Target, a bacterial barstar (barnase inhibitor) domain-containing protein: MENIKIIRDKSDLEGTCYVELSLGKYRGKHWEETSLFFEEETFGFIEMIFERNIPDYDHYSMNDADSESWYKVIAELKELEVLLKSATDFGEIVDKVGFVFGGTRDYFQNHFQLSKEQLQKMVSELAEWAEVNIVKHGHIAILGI
Starting binder, a minibinder of 83 residues: GYEEKVRRGETLLRSKIYDRVRLIMESLLRDEDIDVDDLDVDVDVEYDEDKDVFNVNITVRVGGEVMKDRMSVDADYIVRDLV

Predicted structure:
């Protein structure tokens, strides 16, 4: 995985295998202008945080998550950001980040400094976006794959 | 055992990806006023025992146009969430 980032422009999507964060509850709409998008491998790095904090979370479903759940997610994202800032080797973070493939884990480990900086930036951006939007919309849905 | 979870995982993955791809494409086609009856989605999931991964091939046909997408997922990542 060479580019750990949030995709913000739906015109950049090149297929159907993206996780979408959609403002409000799911209403049957996909690829909305205000949504955030993640490649599966990218979202996989942080998906355990969502699994832990969203009741009945399902990777393959549309998950309506309320502000209570999202404040817990945001808190854990911020904890992960702090960990990533201080980590000097892969062993310090390996139990706090998810890896969809073995190749994804190997790449992250072999390019640790770049990968952790990219993930830290992504996590920071997501936490800030979610804080603003959860106040305004009360829900942010996770539309899985 | 693990082998049974792999079989369940394959079936679940195929069904979930098919449903998701269909929902996405139907939403996009309706936004463009394209008839969703022209949409055909095929999802093929194959377990690679040597690599312990699911290989997923997605084919989307809209009229005469064909779009393909592929992904691979570690089977352990899928099956560890099965009860």
């Amino acid at each position: 995985m060479e580019n750990i980032k949030i995709i913000r422009d739906k015109s950049d999507l090149e297929g159907t295998c993206y996780v979408e964060l959609s403002l409000g509850k799911y209403r049957g709409k996909h690829w909305e202008e205000t949504s955030l998008f993640f490649e599966e491998e990218t979202f996989g790095f942080i998906e355990m945080i969502f699994e832990r904090n969203i009741p009945d979370y399902d990777h393959y479903s549309m998950n309506d998550a309320d502000s209570e759940s999202w404040y817990k997610v945001i808190a854990e994202l911020k904890e992960l950001e702090v960990l990533l800032k201080s980590a000097t080797d892969f062993g310090e973070i390996v139990d706090k980040v998810g890896f969809v493939f073995g190749g994804t884990r190997d790449y992250f480990q072999n390019h640790f400094q770049l990968s952790k900086e990219q993930l830290q930036k992504m996590v920071s951006e997501l936490a800030e976006w979610a804080e603003v939007n959860i106040v305004k919309h009360g829900h942010i849905a996770i539309l899985g794959i | 055992g693990y082998e049974e979870k792999v079989r369940r995982g394959e079936t679940l993955l195929r069904s979930k990806i098919y449903d998701r791809v269909r929902l996405i494409m139907e939403s996009l086609l309706r936004d463009e006023d394209i008839d969703v009856d022209d949409l055909d989605v095929d999802v093929d999931v194959e377990y690679d025992e040597d690599k312990d991964v699911f290989n997923v091939n997605i084919t989307v046909r809209v009229g005469g146009e064909v779009m393909k997408d592929r992904m691979s997922v570690d089977a352990d990542y899928i099956v560890r969430d099965l009860v």

Barstar is best known as the protein that bacteria use to hold the ribonuclease barnase in check. The structures here are models and the binding outcomes are calculated from them; nothing has been measured.

The site on the target mixes several characters. It has acidic residues on helices (E40, E47, E51) and in a loop (D58), aromatic side chains in loops (W31, Y60, F101), and loop stretches with exposed backbone around T16, H30, G102 and G144. K29 adds a positive charge, and M62 and I145 add greasy surface.

The binder meets this site with three elements. Helix 1 runs past Y60, H30 and W31: L13 and K16 sit against Y60, K16 also pairs with D58, R20 reaches toward G144 and I145, L28 covers W31, and D31 pairs with K29. Strand 3 lies along the T16 and F101 loops through D69, M71, S72 and D74. Helix 2 brings Y77 to E47 and V100, and I78 to Y60. Each variant below is compared with the working design, meaning the best version so far, and an edit is carried forward only when the text says so.

Problem: D69 is on strand 3 of the binder. Is D to I at position 69 an upgrade over the working design for predicted binding?

Solution: No, it's a downgrade, and a large one by prediction. In the working design, the side chain of D69 makes a hydrogen bond to the backbone of the target's T16. With isoleucine, the model can't place the new side chain reliably, so there is no dependable contact to read. A likely reason is that isoleucine, being purely greasy, can't replace that hydrogen bond. D69 stays.

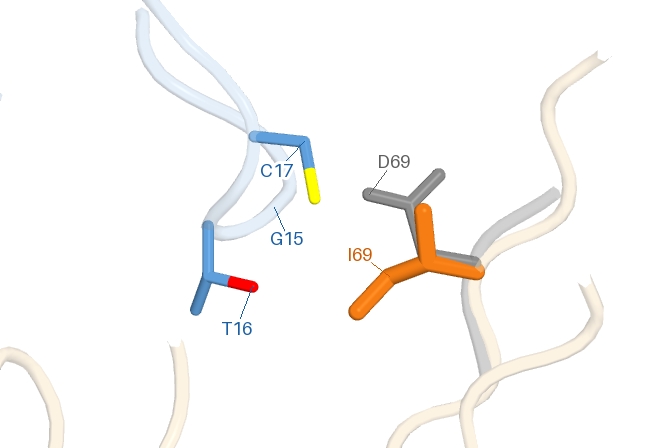
D to I at position 69, with the old side chain in gray, the new one in orange and the target's G15, T16 and C17 in blue. Here and below, any dashes link polar atoms that lie close in one sampled model; a bond that most other predictions lack is treated as absent in the text.

Problem: I17 is on helix 1, one residue after K16. Say what I to V at position 17 does to the predicted interaction with the target.

Solution: It tightens the interaction, according to the prediction. I17 makes only slight contact with the target's I145, and V17 has no lasting contact of its own. Elsewhere, R20 now rests on Y60 and M67 on G15, while K16 loses its salt bridge with D58 and D74 its contact with F101. These gains and losses don't clearly explain the improvement. The edit is kept, and the working design now carries V17.

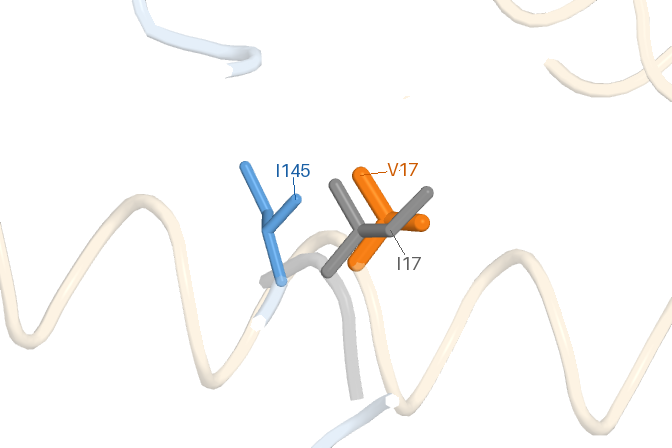
I to V at position 17, shown beside the target's I145.

Problem: D74 is near the end of strand 3. Tell me whether the D to I variant at position 74 gains or loses predicted affinity for the target.

Solution: It loses affinity in the prediction. D74 pairs with V100 of the target, backbone to backbone, and also lies against it. I74 leaves V100 and leans on F101 instead. Around it, L13 and R20 lose their contacts with Y60, although I78 gains one there. The greasy side chain does find an aromatic partner, but that probably doesn't make up for the lost strand pairing. The working design keeps D74.

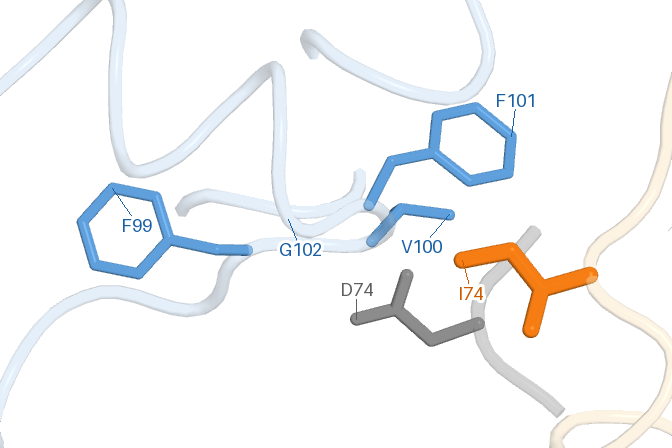
D to I at position 74, with the target's F99, V100, F101 and G102.

Problem: Y77 is on helix 2. Is Y to R at position 77 an upgrade over the working design for predicted binding?

Solution: No, it's a sideways move; the two are predicted to bind about equally well. Y77 hydrogen-bonds to the target's E47 and packs against V100. R77 gives up V100 but forms salt bridges with E40 and E47 and reaches H59 as well. A positive charge suits this acidic patch, which may be what balances the lost packing. R20 also shifts, trading contacts at Y60 and M62 for a hydrogen bond to the backbone of T16. With no gain predicted, Y77 remains.

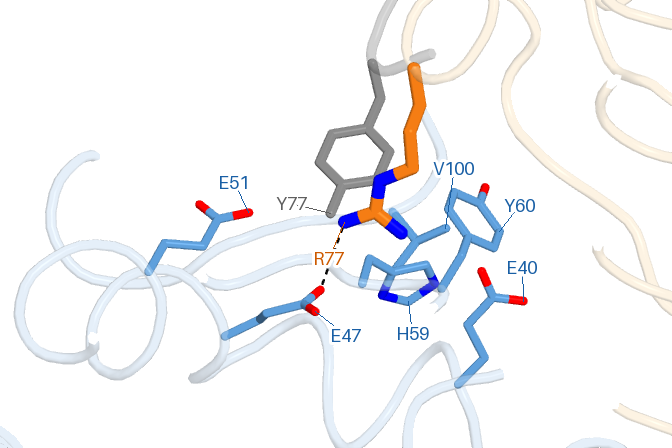
Y to R at position 77, near the target's E40, E47, E51, H59, Y60 and V100.

Problem: S72 is in the middle of strand 3. Say what S to R at position 72 does to the predicted interaction with the target.

Solution: Nothing notable; the interaction is predicted to hold. S72 pairs with the target's G102 through backbone alone. That pairing is missing from the R72 model, where the longer side chain lies over F101. K16 regains its salt bridge with D58, while R20 loses Y60 and D69 loses a hydrogen bond to the backbone of C17. The exchange looks roughly even, in line with the flat outcome. The working design keeps S72.

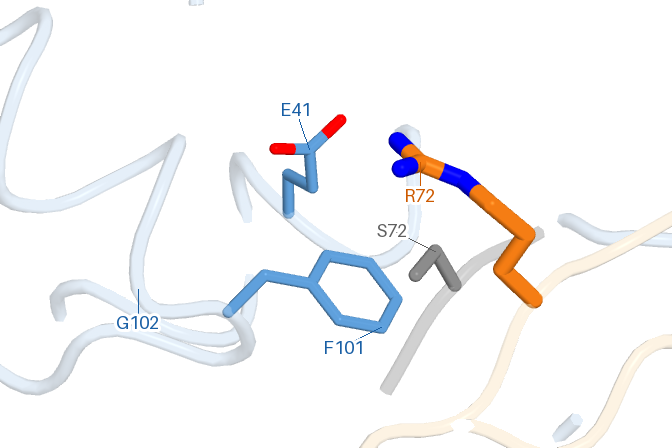
S to R at position 72, with the target's E41, F101 and G102.

Problem: L28 is toward the far end of helix 1. Tell me whether the L to F variant at position 28 gains or loses predicted affinity for the target.

Solution: It loses affinity, the model suggests. L28 sits against the target's W31, and F28 still does. What changes is nearby: S27 no longer hydrogen-bonds to the backbone of H30, and R20 and M67 lose their contacts with Y60 and G15. Phenylalanine is bulkier than leucine, so it may fit this spot less comfortably even while touching the same partner. L28 stays in place.

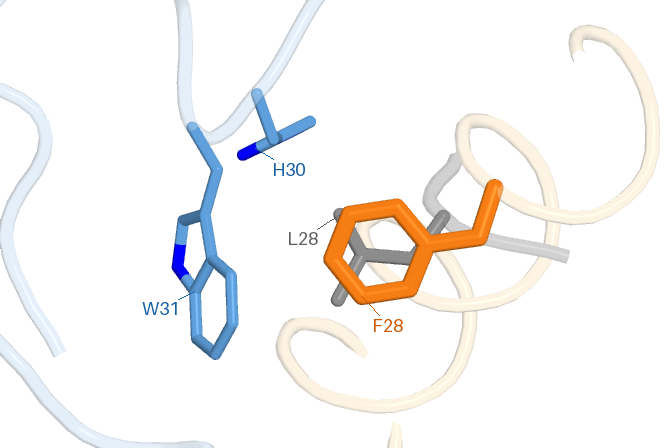
L to F at position 28, against the target's H30 and W31.

Problem: R20 is near the middle of helix 1. Is R to W at position 20 an upgrade over the working design for predicted binding?

Solution: No, it's a downgrade in the prediction. R20 hydrogen-bonds to the backbone of the target's Y60 and G144, and it also touches Y60, M62, G144 and I145. W20 keeps only the packing on G144 and I145. Tryptophan is large, but here it makes none of arginine's hydrogen bonds, which probably accounts for much of the loss. The working design still carries R20.

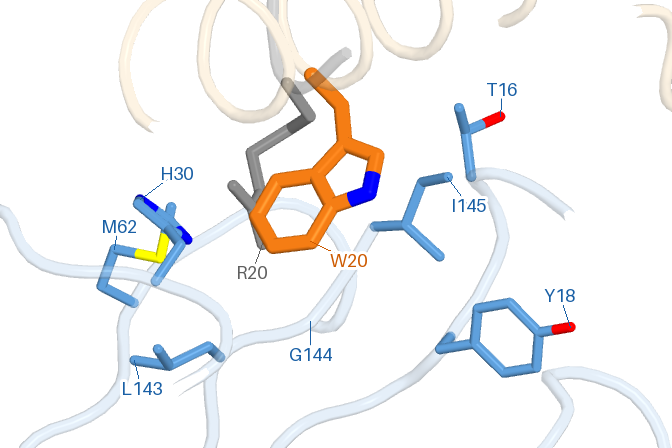
R to W at position 20, with target residues including M62, G144 and I145.

Problem: Position 28 on helix 1 comes up again, this time with the side chain removed. Say what L to G at position 28 does to the predicted interaction with the target.

Solution: It loosens the interaction, and by a wide margin in the prediction. L28 covers the target's W31; G28 has no side chain to do so, and the model doesn't place it reliably. The lost greasy cover over W31 is a plausible cause, and glycine also tends to make a helix less stable. Leucine stays at 28.

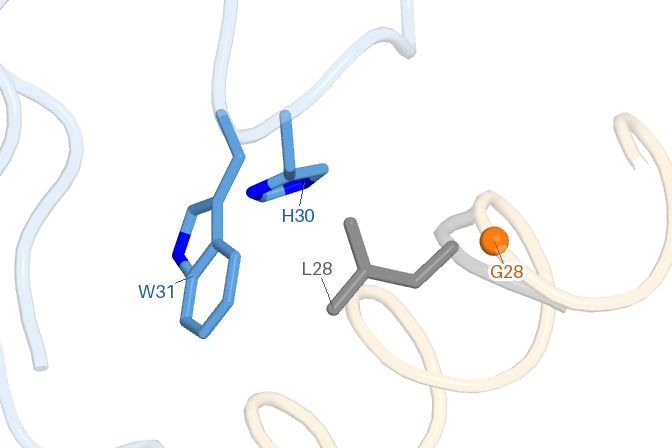
L to G at position 28, beside the target's H30 and W31.

Problem: M71 is on strand 3, two residues after D69. Tell me whether the M to H variant at position 71 gains or loses predicted affinity for the target.

Solution: It gains affinity, by the model's reckoning. M71 packs against the target's C17 and E40. H71 lets go of C17, hydrogen-bonds to E40 and also lies against F101. Histidine is both polar and aromatic, so it plausibly suits an acid next to a phenylalanine better than methionine does. K16 also regains its salt bridge with D58 and V17 now meets Y60, while M67 loses G15. The edit is kept, so the working design now carries V17 and H71.

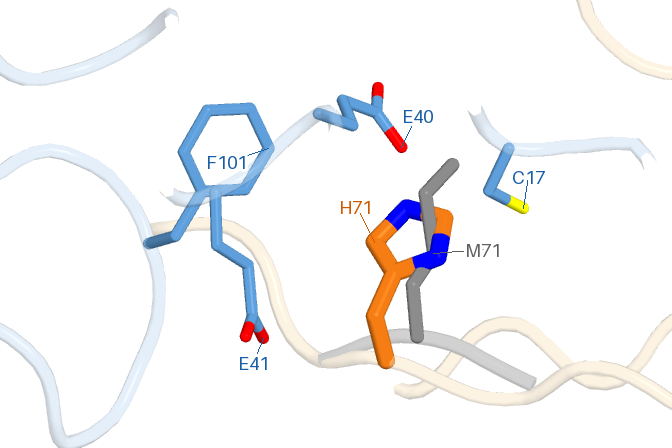
M to H at position 71, with the target's C17, E40, E41 and F101.

Problem: I24 is on helix 1, one turn before L28. Is I to Y at position 24 an upgrade over the working design for predicted binding?

Solution: No, it's a downgrade, as predicted. I24 packs on the target's H30 and I145. Y24 keeps H30, adds T16 and hydrogen-bonds to the backbone of C17, but it loses I145. V21 and M25 let go of T16, and S27 drops its hydrogen bond to the backbone of H30. The larger tyrosine may be crowding its neighbors, so that its own new contacts cost more than they bring. The working design holds on to I24.

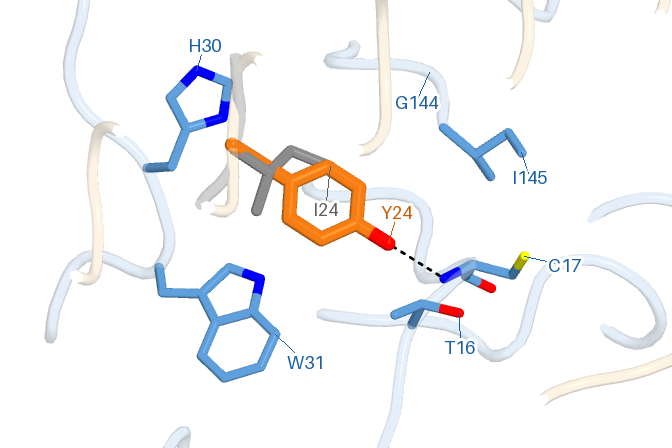
I to Y at position 24, with target residues including T16, C17, H30 and I145.

Problem: L13 is near the start of helix 1. Say what L to Q at position 13 does to the predicted interaction with the target.

Solution: It loosens the interaction, and the predicted loss is large. L13 packs on the target's Y60. Q13 does too, and even adds a hydrogen bond to it, so counting contacts at this position would mislead. Nearby, R20 loses Y60, V21 loses T16 and I24 loses I145. A greasy side chain probably suits the face of Y60 better than a polar one. L13 is retained.

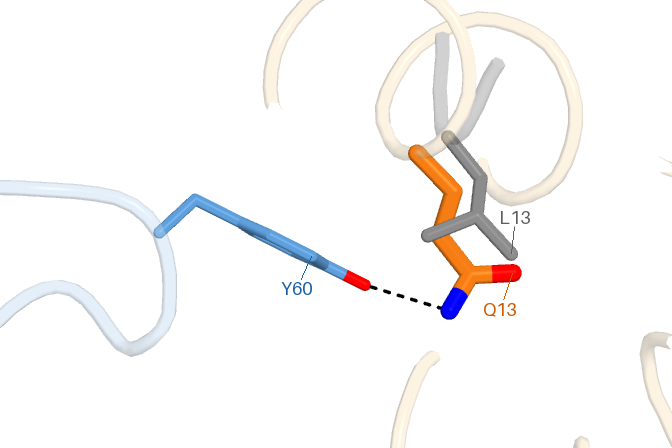
L to Q at position 13, against the target's Y60.

Problem: K16 is on helix 1, one turn after L13. Tell me whether the K to M variant at position 16 gains or loses predicted affinity for the target.

Solution: It loses affinity, and heavily, in the prediction. K16 forms a salt bridge with the target's D58 while its side chain lies along Y60. M16 keeps Y60 but has no charge to offer D58. V17 and R20 also come away from Y60, and I24 from I145. The missing charge is the plainest likely cause. K16 stays.

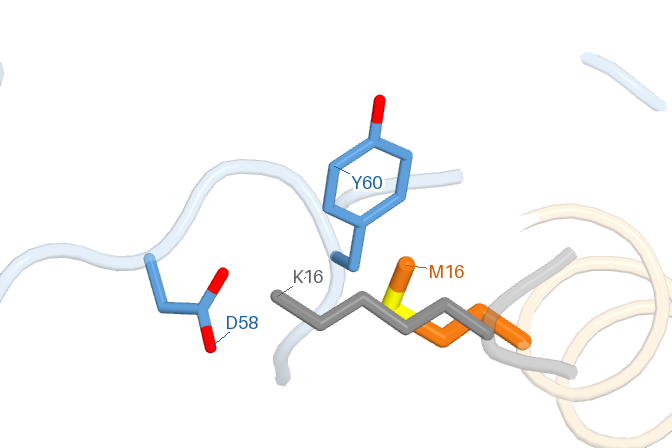
K to M at position 16, with the target's D58 and Y60.

Problem: Position 77 on helix 2 returns, now with a very small side chain. Is Y to A at position 77 an upgrade over the working design for predicted binding?

Solution: No, it's a downgrade, and the prediction puts it far behind. Y77 now hydrogen-bonds to both E47 and E51 of the target and packs on V100. A77 reaches none of them. I24, M25 and H71 each lose a contact as well. Alanine is probably too short, and has no polar group to offer the two acids. Tyrosine stays at 77.

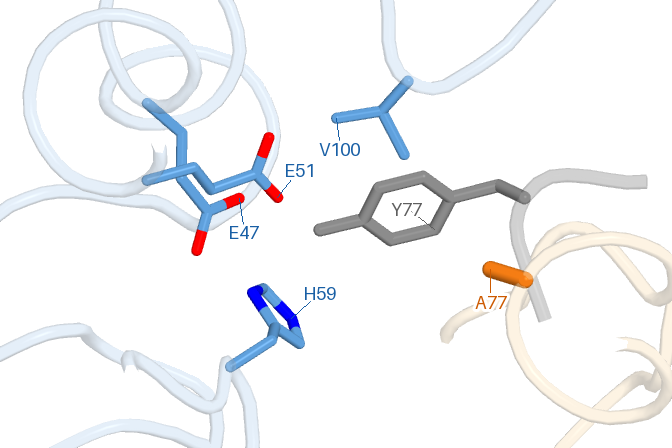
Y to A at position 77, near the target's E47, E51, H59 and V100.

Problem: V73 is on strand 3, between S72 and D74. Say what V to Y at position 73 does to the predicted interaction with the target.

Solution: It loosens the interaction, by the model's estimate. V73 packs on the target's F101. Y73 keeps that contact and adds a hydrogen bond to E40 and packing on E40 and I145, which looks like a gain on its own. Farther off, though, K16 loses its salt bridge with D58, and L13 and V17 lose Y60. The much larger side chain may be disturbing the fit around it. V73 remains.

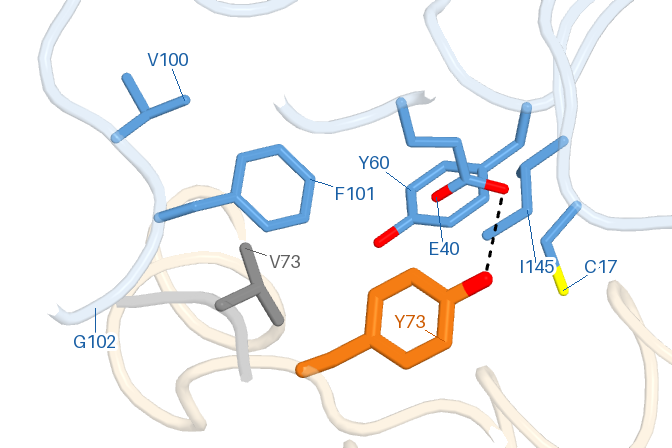
V to Y at position 73, with target residues including E40, F101 and I145.

Problem: The same strand position is tried with a flexible, greasy side chain. Tell me whether the V to M variant at position 73 gains or loses predicted affinity for the target.

Solution: It loses affinity, with a large predicted drop. M73 still packs on the target's F101, just as V73 does, so the direct contact doesn't account for the result. V17 loses Y60, I24 loses I145 and M25 loses T16, while H71 gains C17. Methionine is longer than valine, and size may again be the trouble. The working design keeps valine here.

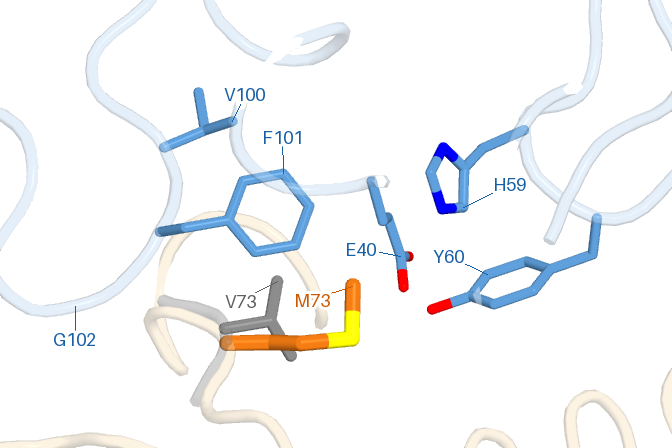
V to M at position 73, with target residues including E40, V100, F101 and G102.

Problem: Position 77 on helix 2 is tested with a side chain that is long but lacks tyrosine's hydroxyl. Is Y to M at position 77 an upgrade over the working design for predicted binding?

Solution: No, it's a downgrade, again a large one by prediction. Y77 has its hydrogen bonds to the target's E47 and E51 and its packing on V100. M77 loses all of these and rests on H59 instead. V17 and R20 also lose Y60. Methionine has the length but not the polarity, which suggests that reach alone isn't enough beside these glutamates. Y77 stays.

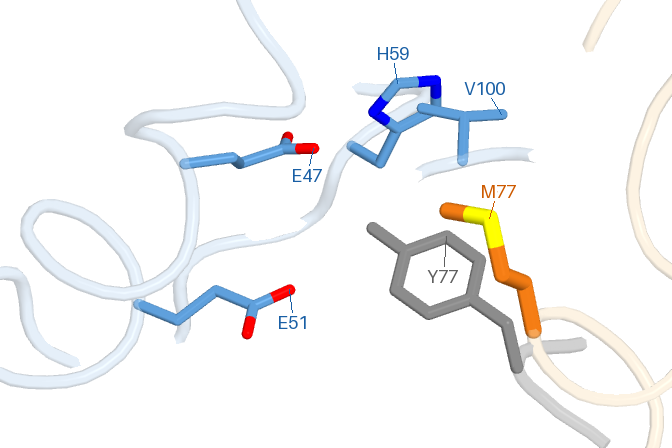
Y to M at position 77, near the target's E47, E51, H59 and V100.

Problem: I58 is on strand 2, at the edge of the contact area. Say what I to T at position 58 does to the predicted interaction with the target.

Solution: It loosens the interaction, the prediction says. I58 only grazes the target's T16, C17 and I145, and T58 has no steady contact at all. Threonine is smaller and more polar, so a little greasy contact is probably lost. Such faint contacts explain the result only in part. I58 is kept.

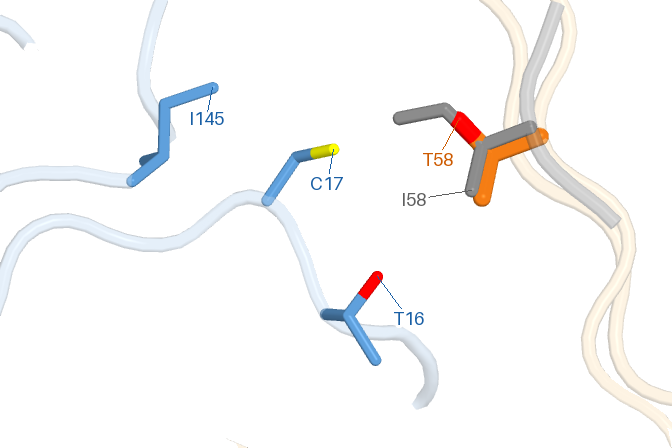
I to T at position 58, with the target's T16, C17 and I145.

Problem: V60 is also on strand 2, two residues further along. Tell me whether the V to M variant at position 60 gains or loses predicted affinity for the target.

Solution: It loses affinity, as modelled. Both V60 and M60 make only glancing contact with the target's T16, so the position itself says little. Elsewhere the changes run both ways: H71 gains C17, D74 gains F101 and Y77 gains H59, while V17 loses Y60, V21 loses T16 and I24 loses I145. The contacts don't settle why the variant falls behind. The working design keeps V60.

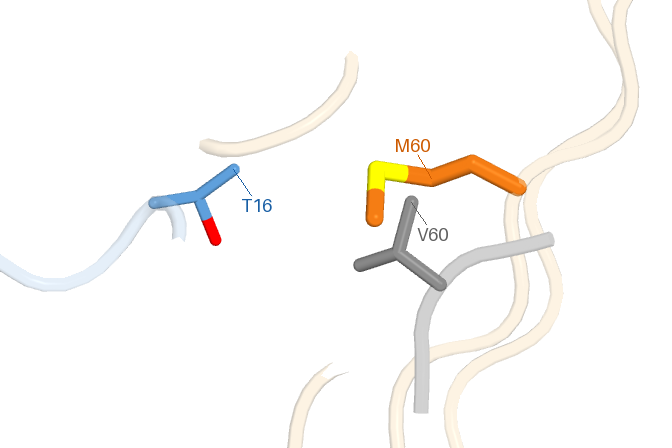
V to M at position 60, beside the target's T16.

Problem: Position 20 on helix 1 is revisited with a neutral, polar side chain. Is R to Q at position 20 an upgrade over the working design for predicted binding?

Solution: Yes, it's an upgrade, and a large one by prediction. R20 hydrogen-bonds to the backbone of the target's G144 and I145 and packs on Y60, M62 and I145. Q20 keeps the bond to G144 and the packing on Y60 and I145, adds S61, and gives up M62 and the bond to I145. M67 regains G15, while I24 loses I145. Arginine's charge has no acidic partner among its modelled contacts, so a neutral side chain that still hydrogen-bonds may suit this spot better. The edit is kept.

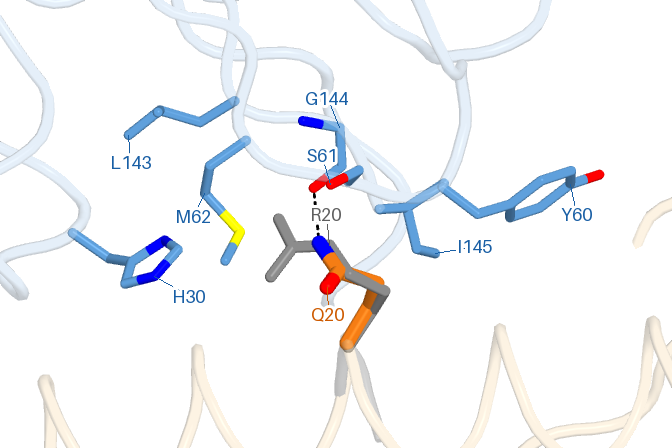
R to Q at position 20, with target residues including Y60, S61, M62, G144 and I145.

The best design overall therefore carries three edits to the starting binder: I to V at position 17, M to H at position 71 and R to Q at position 20. It is predicted to bind far better than the start.

Final design: GYEEKVRRGETLLRSKVYDQVRLIMESLLRDEDIDVDDLDVDVDVEYDEDKDVFNVNITVRVGGEVMKDRHSVDADYIVRDLV

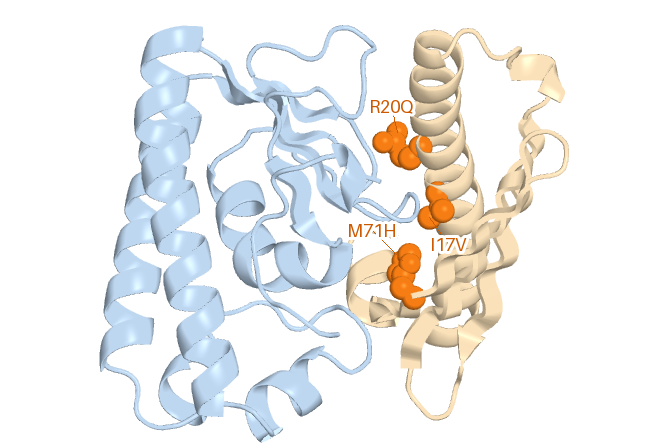
The whole final complex, with the target in pale blue, the binder in pale orange and the side chains that differ from the start as orange spheres.

What does this target want from a binder? Around Y60, the predictions favor a greasy residue at 13 and a lysine at 16, where D58 is in reach. That salt bridge comes and goes between models, and it is absent from one variant that improved, so it may not be the whole story. Valine is preferred to isoleucine at 17, for reasons the contacts leave open. At 20, a neutral side chain that can hydrogen-bond to the G144 backbone is favored over both arginine and tryptophan.

Near H30 and W31, the predictions favor medium-sized greasy residues: isoleucine at 24 and leucine at 28. Larger aromatics fare worse at both, and glycine at 28 does much worse still.

Along strand 3, aspartate is favored at 69, facing the T16 backbone, and at 74, beside V100; isoleucine loses at both. Histidine suits 71, between E40 and F101. Position 72 tolerates serine or arginine, and 73 favors compact valine over tyrosine or methionine.

On helix 2, position 77 needs a side chain that is both long and polar, to meet the glutamates. Tyrosine serves, and arginine matched it when tried before H71 was in place, while alanine and methionine fall far behind. At the edge, on strand 2, isoleucine at 58 and valine at 60 are best left alone.

The predictions advise against greasy replacements where a polar side chain meets an acid or exposed backbone, and against extra bulk in spots that are already well filled. They also warn against judging an edit by its own new contacts, since several variants gain some and still lose predicted affinity.